Substitutions in a nanobody against CyaY

The starting design was a nanobody modelled against CyaY, an iron-sulfur cluster assembly protein. Its third binding loop, CDR3, lay across the target's beta strands, while its framework leaned on a neighbouring helix. The structures and binding outcomes described here all came from computational prediction, and none was measured.

Target sequence: MSDPPPSSAAPAAGPSEARPLSDSEFHARANAILAAIEAALDRWLQADEIDIDGQRTGGLLELVFPGGGKVVVNTQPPLHELWLAARTGGYHFRLVDGRWVDSRSGGEFFAMLSREISAQAGRPLAIEPPA

Starting nanobody: QLQLVETGGGLVKPGGSLRLSCVVSGFTVSDNDMAWVRQAPGKELEWVSSIDGDDGKTYYEDSVKGRFTISTDNAKNTLYLQMSSLKPEDTAVYYCARTAGIRLGGMIFYTHWGQGTQVTVSS

Folding the sequences together gives this model.
Amino acid sequence: MSDPPPSSAAPAAGPSEARPLSDSEFHARANAILAAIEAALDRWLQADEIDIDGQRTGGLLELVFPGGGKVVVNTQPPLHELWLAARTGGYHFRLVDGRWVDSRSGGEFFAMLSREISAQAGRPLAIEPPA
Amino acid sequence: QLQLVETGGGLVKPGGSLRLSCVVSGFTVSDNDMAWVRQAPGKELEWVSSIDGDDGKTYYEDSVKGRFTISTDNAKNTLYLQMSSLKPEDTAVYYCARTAGIRLGGMIFYTHWGQGTQVTVSS
């Protein structure tokens, strides 16, 4: 039969405790994400797949699609969040165990971004997390 | 290159006043949409006030209307928030931010943020 409850020797604070992101760590991670998106737009343009205009201003990256549709990615340093907006709505992501997760849906940032980009482009396009 | 630096926060009694300043370098305040945004302990970010770069028109969240005044000083490239009739509920970190002028998905976007300045209204 099953044993009693798990041992009390499990780590209580160390490796299971999420440490707060510093502001510099947040900016480094967020900037890497924006750069990865910009790199994907460049690859698609150079491959003659689609011309999505990415306009970067500070922590904001606006994607403008053929036909005028838009997707916006915006860093929110005071909250250490990434925000994603499309006609379908706005989404707020926090870093949880190495993944950027929307607080309401539980959706992962790159999956949701790729879905919104694909919908606007009318074809499957994907952006993978940076290494 | 681009910097927004807030000052003027501090401890103040209810009913008191403070003026927050945001000194900007790297772009012209009066040519841009600017905002004050605050975060109370344990709360989400709350937009407080905005001023449009084009026409200088000002906007306020309902709970601060009539008590707070947003303004700019073009010679000093500085954004201000004059706060009066302060309440304990105004206790927050106040951020100066540049607004993107884009609205999508029911969201307002900010391109640049200051470091924030603490305002504490102690009853």
């Amino acid at each position: 039969m099953s044993d009693p409850p798990p041992s009390s020797a499990a780590p209580a604070a160390g490796p299971s405790e999420a440490r707060p992101l510093s502001d510099s760590e947040f900016h480094a991670r967020a900037n890497a994400i924006l750069a990865a998106i910009e790199a994907a737009l460049d690859r698609w343009l150079q491959a003659d797949e689609i011309d999505i205009d990415g306009q970067r201003t500070g922590g904001l990256l606006e994607l403008v699609f053929p036909g005028g549709g838009k997707v916006v990615v915006n860093t929110q340093p005071p909250l250490h969040e990434l925000w994603l907006a499309a006609r379908t709505g706005g989404y707020h992501f926090r870093l949880v165990d190495g993944r950027w997760v929307d607080s309401r849906s539980g959706g992962e940032f790159f999956a949701m971004l790729s879905r919104e980009i694909s919908a606007q482009a009318g074809r499957p396009l994907a952006i993978e997390p940076p290494a | 290159q681009l910097q927004l630096v807030e000052t003027g926060g501090g401890l103040v009694k209810p009913g008191g006043s403070l003026r927050l300043s945001c000194v900007v370098s790297g772009f012209t305040v009066s040519d841009n949409d600017m905002a004050w945004v605050r975060q109370a302990p344990g709360k989400e970010l709350e937009w407080v006030s905005s001023i449009d770069g084009d026409d200088g028109k000002t906007y306020y969240e309902d709970s601060v209307k009539g008590r707070f005044t947003i303004s700019t000083d073009n010679a000093k490239n500085t954004l201000y928030l004059q706060m009066s009739s302060l309440k304990p509920e105004d206790t927050a970190v106040y951020y100066c931010a540049r607004t993107a002028g884009i609205r999508l998905g029911g969201m307002i976007f900010y391109t640049h943020w200051g470091q924030g300045t603490q305002v504490t209204v102690s009853s």

Residues are numbered sequentially along each chain, without an antibody scheme. The binder's Ile102, Leu104, Met107 and Phe109 covered a largely hydrophobic target surface that included Leu60, Val72, Trp83 and Ala85. From the framework, Leu45, Tyr95 and Trp113 gathered around the target's Pro78. Each round altered the current lead, initially this design.

Round 1 changed isoleucine 102 to leucine and threonine 111 to asparagine. Ile102 had touched the target's Leu60 and Glu62, while Thr111 met Thr57 and Leu60 and shared a backbone hydrogen bond with Gly59. Predicted affinity was lower, and the pair was dropped. Leu102 also reached the target's Val72, but Asn111 lost Leu60, perhaps for want of threonine's methyl group. Either substitution could have been responsible.

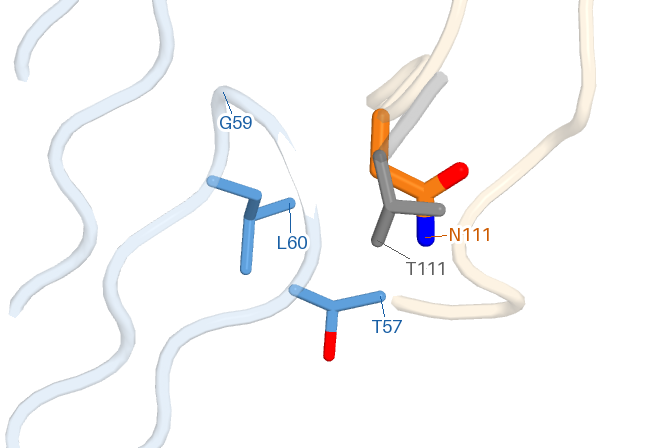
Threonine 111 to asparagine beside target Thr57, Gly59 and Leu60, with the old side chain gray, the new one orange and target residues blue. Dashes in these pictures mark polar contacts in a single prediction; the text follows the consensus of the predictions, so the two can differ.

Round 2 took methionine 107 to tyrosine and threonine 111 to tyrosine. Met107 had rested on the target's Trp83, Ala85 and Gly90, and Thr111 on Thr57 and Leu60. The variant ranked far worse than the current lead. It could not be placed reliably, possibly because one or both rigid rings needed too much room.

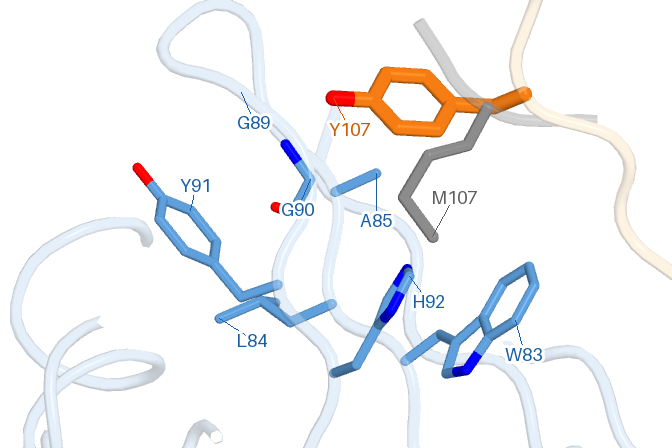
Methionine 107 to tyrosine, laid onto the earlier pose near target Trp83, Ala85 and Gly90.

Round 3 combined arginine 98 to tryptophan with glycine 105 to serine. Arg98 had only grazed the target's Thr57, and Gly105 was hydrogen bonded to Gly90, backbone to backbone. Predicted binding was greatly reduced. No dependable arrangement emerged, and either substitution might have disturbed the loop's shape.

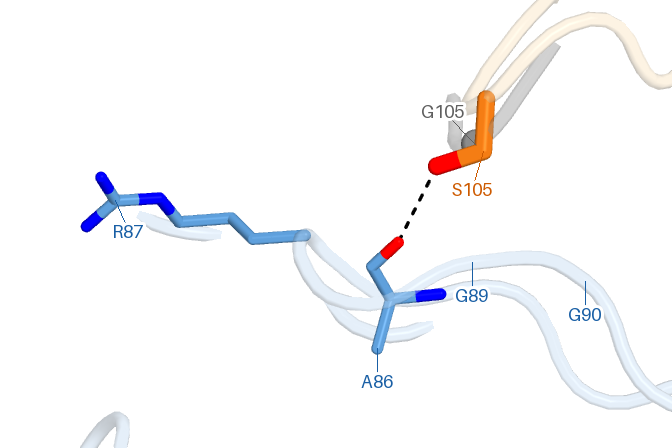
Glycine 105 to serine near target Ala86, Gly89 and Gly90.

Round 4 changed methionine 107 to leucine and phenylalanine 109 to arginine. Both old residues had touched the target's Ala85, with Met107 also on Trp83 and Gly90, and Phe109 on Leu60, Val72 and Asn74. The pair was expected to reduce affinity sharply. The binder's position became uncertain. Putting a charge on a hydrophobic patch was a plausible cause, though the leucine may have contributed.

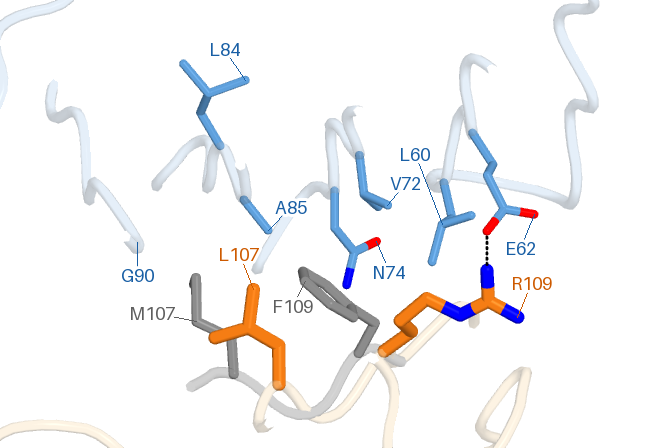
Phenylalanine 109 to arginine and methionine 107 to leucine, with target Leu60, Val72, Asn74 and Ala85.

In round 5, the only substitution was phenylalanine 109 to tryptophan, replacing the ring that lay on the target's Leu60, Val72, Asn74 and Ala85. Predicted affinity was much lower, with no convincing placement. Since tryptophan is also aromatic, its size or shape was the likely problem.

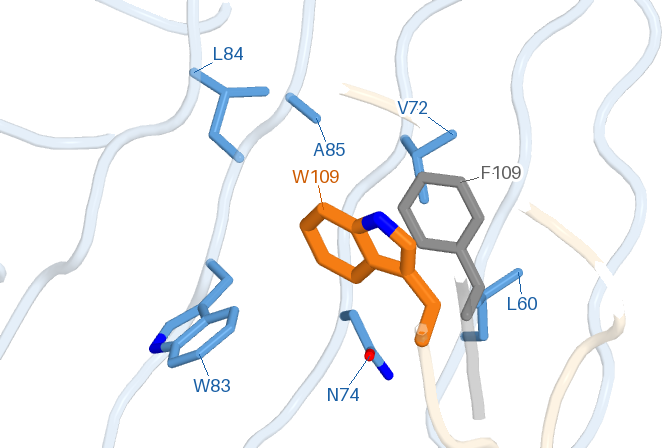
Phenylalanine 109 to tryptophan among target Leu60, Val72, Asn74 and Trp83.

Round 6 took leucine 104 to glutamate and tyrosine 110 to leucine. Leu104 had nestled against the target's Lys70, Val71, Val72, Ala85 and Ala86, while Tyr110's backbone hydrogen bonded to Asn74. This design ranked far worse and gave no trustworthy pose. Glutamate may have been ill suited to a mostly nonpolar site despite the nearby lysine, but its effect was not isolated.

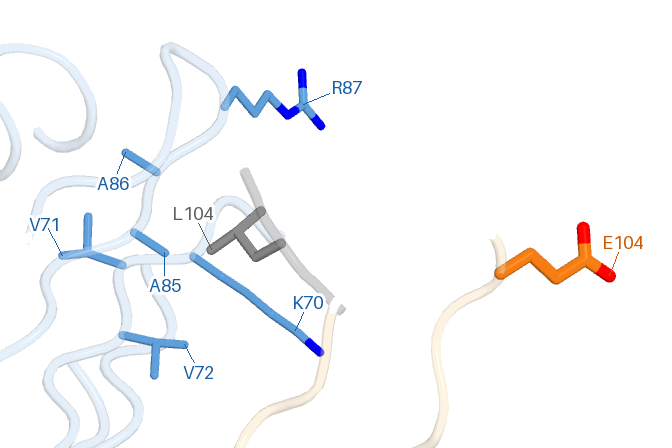
Leucine 104 to glutamate, laid onto the earlier pose beside target Lys70, Val72 and Ala85.

Round 7 changed glycine 105 to alanine, at the backbone hydrogen bond to the target's Gly90. Predicted binding was improved, and this became the current lead. Ala105 rested against the target's Gly89 in place of that bond. Elsewhere, binder Ile102 gained target Val72, and binder Met107 lost Gly90. A methyl group may have added a snug contact while restraining a flexible loop.

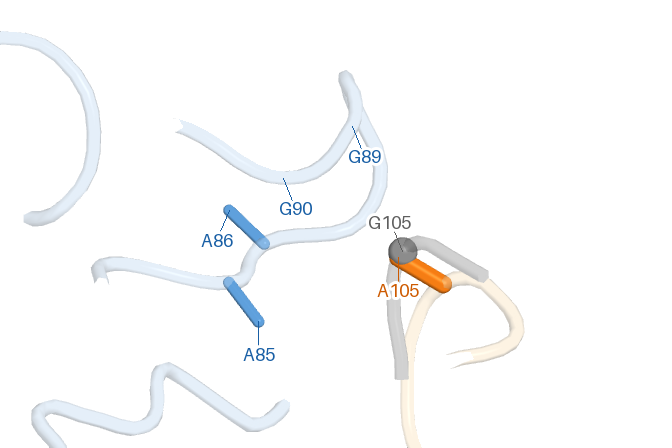
Glycine 105 to alanine beside target Ala85, Ala86, Gly89 and Gly90.

With Ala105 carried forward, round 8 changed leucine 104 to isoleucine and tyrosine 110 to arginine. Leu104 had bridged the target strands bearing Val72 and Ala85, and Tyr110's backbone had bonded to Asn74. Predicted affinity fell steeply. The complex was too uncertain to show whether altered branching, added charge or the missing ring mattered most.

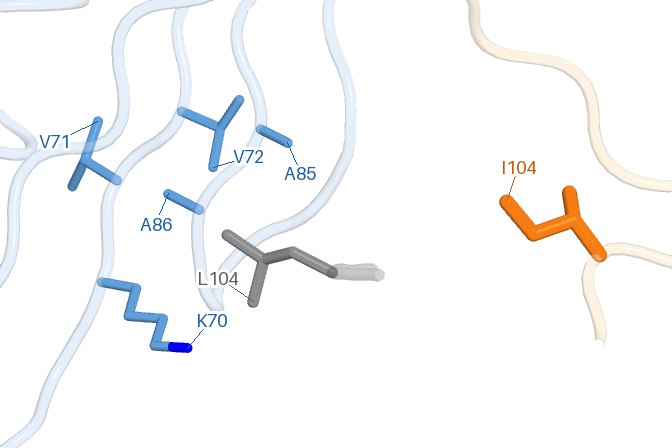
Leucine 104 to isoleucine, laid onto the earlier pose near target Lys70, Val72 and Ala85.

Round 9 changed glycine 53 to serine in CDR2, where the glycine had made no lasting target contact. Predicted binding was essentially unchanged, and the current lead stayed. Serine also remained clear of the target, which probably explained the indifference, although binder Ile102 lost its contact with target Val72.

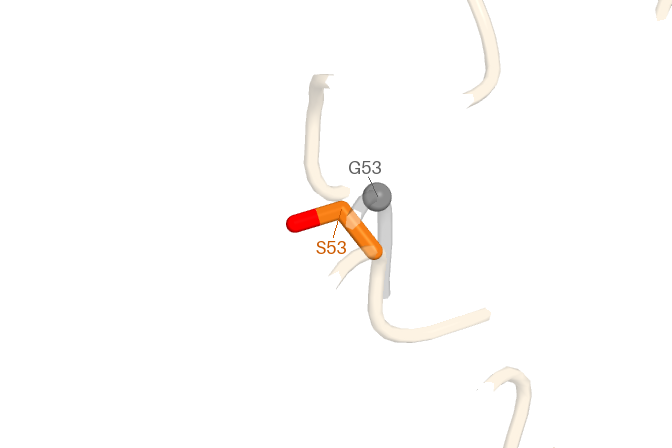
Glycine 53 to serine, with no target residue close enough to draw.

Round 10 took phenylalanine 109 to isoleucine, removing the ring from the target's Leu60, Val72, Asn74 and Ala85. The variant ranked worse. In a shifted pose, Ile109 reached only Leu60, and binder Ile102 lost Leu60, Glu62 and Val72, although Met107 regained the target's Gly90. A shorter, branched side chain apparently could not span the patch.

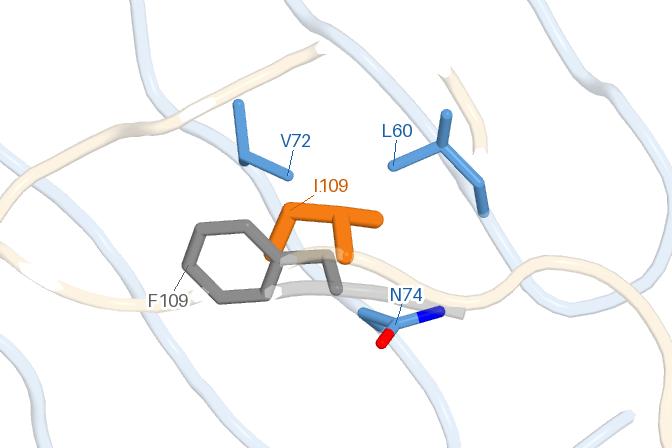
Phenylalanine 109 to isoleucine near target Leu60, Val72 and Asn74, with the old binder laid onto the new pose.

Round 11 paired leucine 104 to tyrosine with phenylalanine 109 to tyrosine. The old residues had occupied adjoining patches, sharing the target's Val72 and Ala85. Predicted affinity was about the same, and neither substitution was kept. Tyr109 preserved phenylalanine's contacts, consistent with their similar shapes. Tyr104 lost the target's Val71 but hydrogen bonded to the backbones of Lys70 and Arg87, perhaps just repaying the cost of taking a hydroxyl out of water.

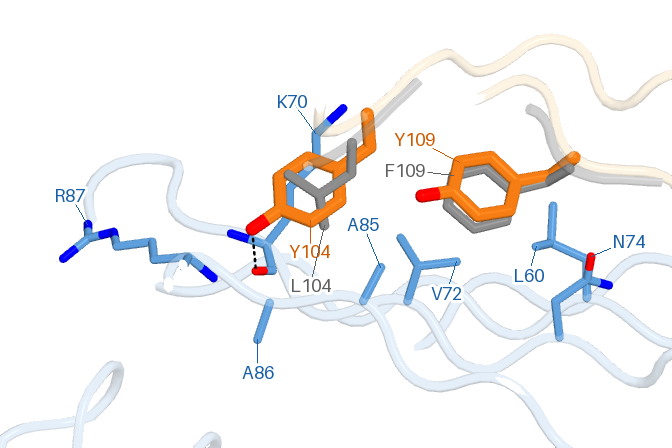
Leucine 104 to tyrosine and phenylalanine 109 to tyrosine, with target Leu60, Lys70, Val72 and Arg87.

Round 12 changed tyrosine 110 to leucine alone. Tyr110's contact had been its backbone hydrogen bond to the target's Asn74. Predicted binding was greatly reduced, leaving no reliable pose. A backbone contact did not explain this, though the ring may have supported the loop's shape. This substitution could have accounted for round 6 without any harm from glutamate.

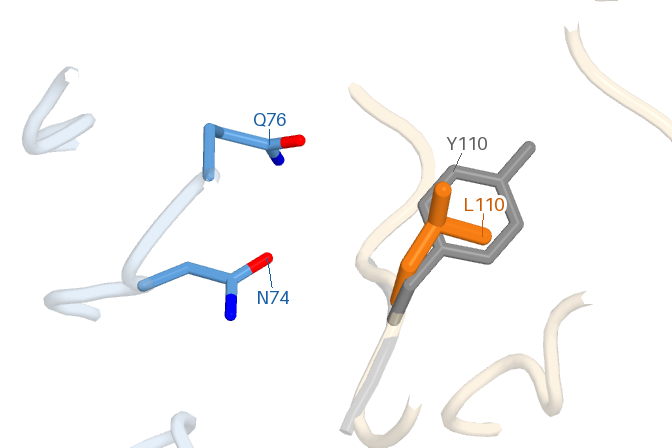
Tyrosine 110 to leucine near target Asn74 and Gln76.

Round 13 took threonine 111 to leucine and histidine 112 to tyrosine. In the current lead, Thr111 touched the target's Thr57 and bonded to Gly59, while His112 met Gly58. The pair ranked far worse. Both new residues touched Thr57, with Leu111 also on Leu60 and Tyr112 on Gly58, but the Gly59 bond disappeared. Binder Ile102 lost target Leu60 and Val72, and Leu104 lost Val71, suggesting that added bulk unsettled the rest of the loop.

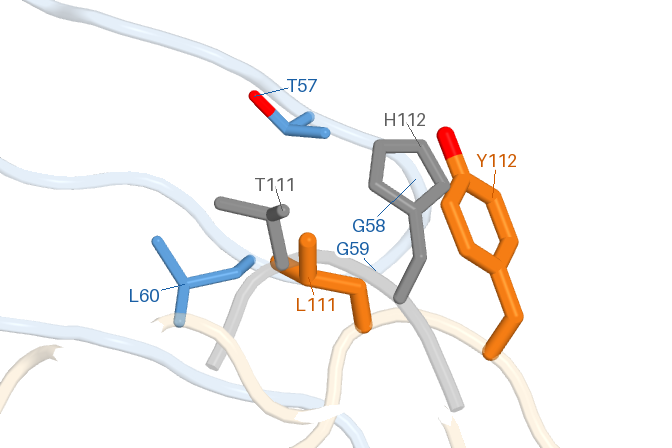
Threonine 111 to leucine and histidine 112 to tyrosine along target Thr57 through Leu60.

Round 14 changed threonine 99 to glutamate and glycine 101 to threonine, at CDR3 positions without persistent target contacts. The pair was expected to enhance affinity, and both joined the current lead. Neither new residue steadily touched the target, so contacts offered no explanation. One or both may have favored the loop's bound shape.

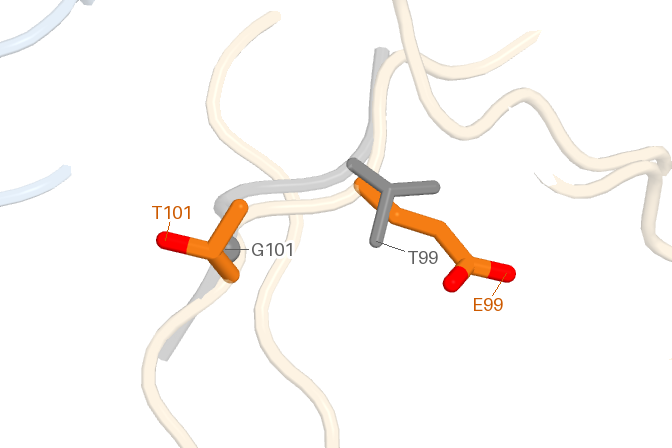
Threonine 99 to glutamate and glycine 101 to threonine, with no target residue near enough to show.

Round 15 combined leucine 104 to glutamine with alanine 105 to leucine. Leu104 had covered the target's Lys70 through Val72, Ala85 and Ala86, and Ala105 had touched Gly89. Predicted affinity was far lower. The pose moved, with Leu105 taking over Val72, Ala85 and Ala86, while Gln104 touched Lys70 and hydrogen bonded to the target's Gly68 backbone. The loop seemingly rearranged to keep a hydrophobic residue on that patch.

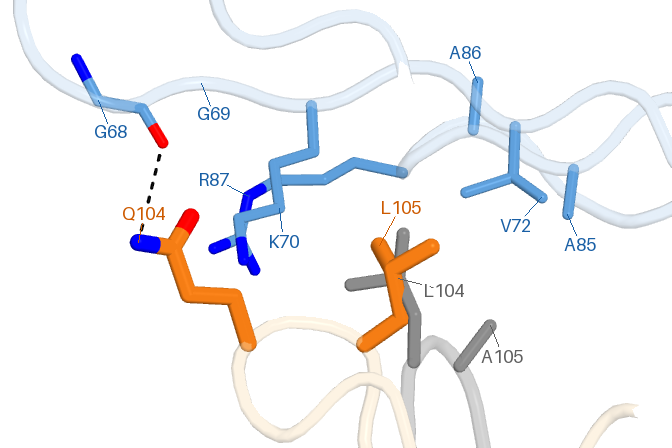
Leucine 104 to glutamine and alanine 105 to leucine near target Gly68, Lys70, Val72 and Ala85, with the old binder laid onto the new pose.

The best design came from round 14 and carried threonine 99 to glutamate, glycine 101 to threonine and glycine 105 to alanine. It ranked far better than the start, with a confidently predicted interface.

Final nanobody: QLQLVETGGGLVKPGGSLRLSCVVSGFTVSDNDMAWVRQAPGKELEWVSSIDGDDGKTYYEDSVKGRFTISTDNAKNTLYLQMSSLKPEDTAVYYCAREATIRLAGMIFYTHWGQGTQVTVSS

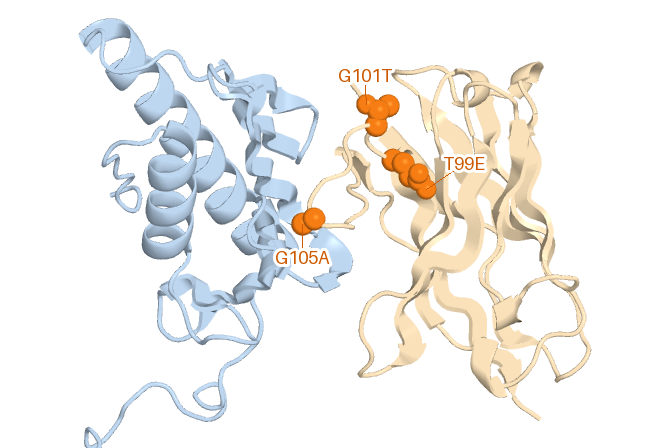
The final complex, with the target pale blue, the binder pale orange and side chains that differ from the start as orange spheres.

Overall, the predictions favored hydrophobic binder residues at 102, 104, 107 and 109 across CyaY's strands, with framework Leu45, Tyr95 and Trp113 around the target's Pro78. Position 109 suited a ring the size of phenylalanine, and 104 suited leucine, with tyrosines tolerated at both together. The favored loop kept Ile102, Met107, Tyr110, Thr111 and His112, along with backbone hydrogen bonds to the target's Asn74 and Gly59. Predicted gains came from a small alanine at 105 and from Glu99 with Thr101, outside the contact surface. The predictions argued against tryptophan or isoleucine at 109 and leucine at 110. Less certainly, because those substitutions came in pairs, they also disfavored charge on the hydrophobic patch and extra bulk at 105, 107, 111 and 112.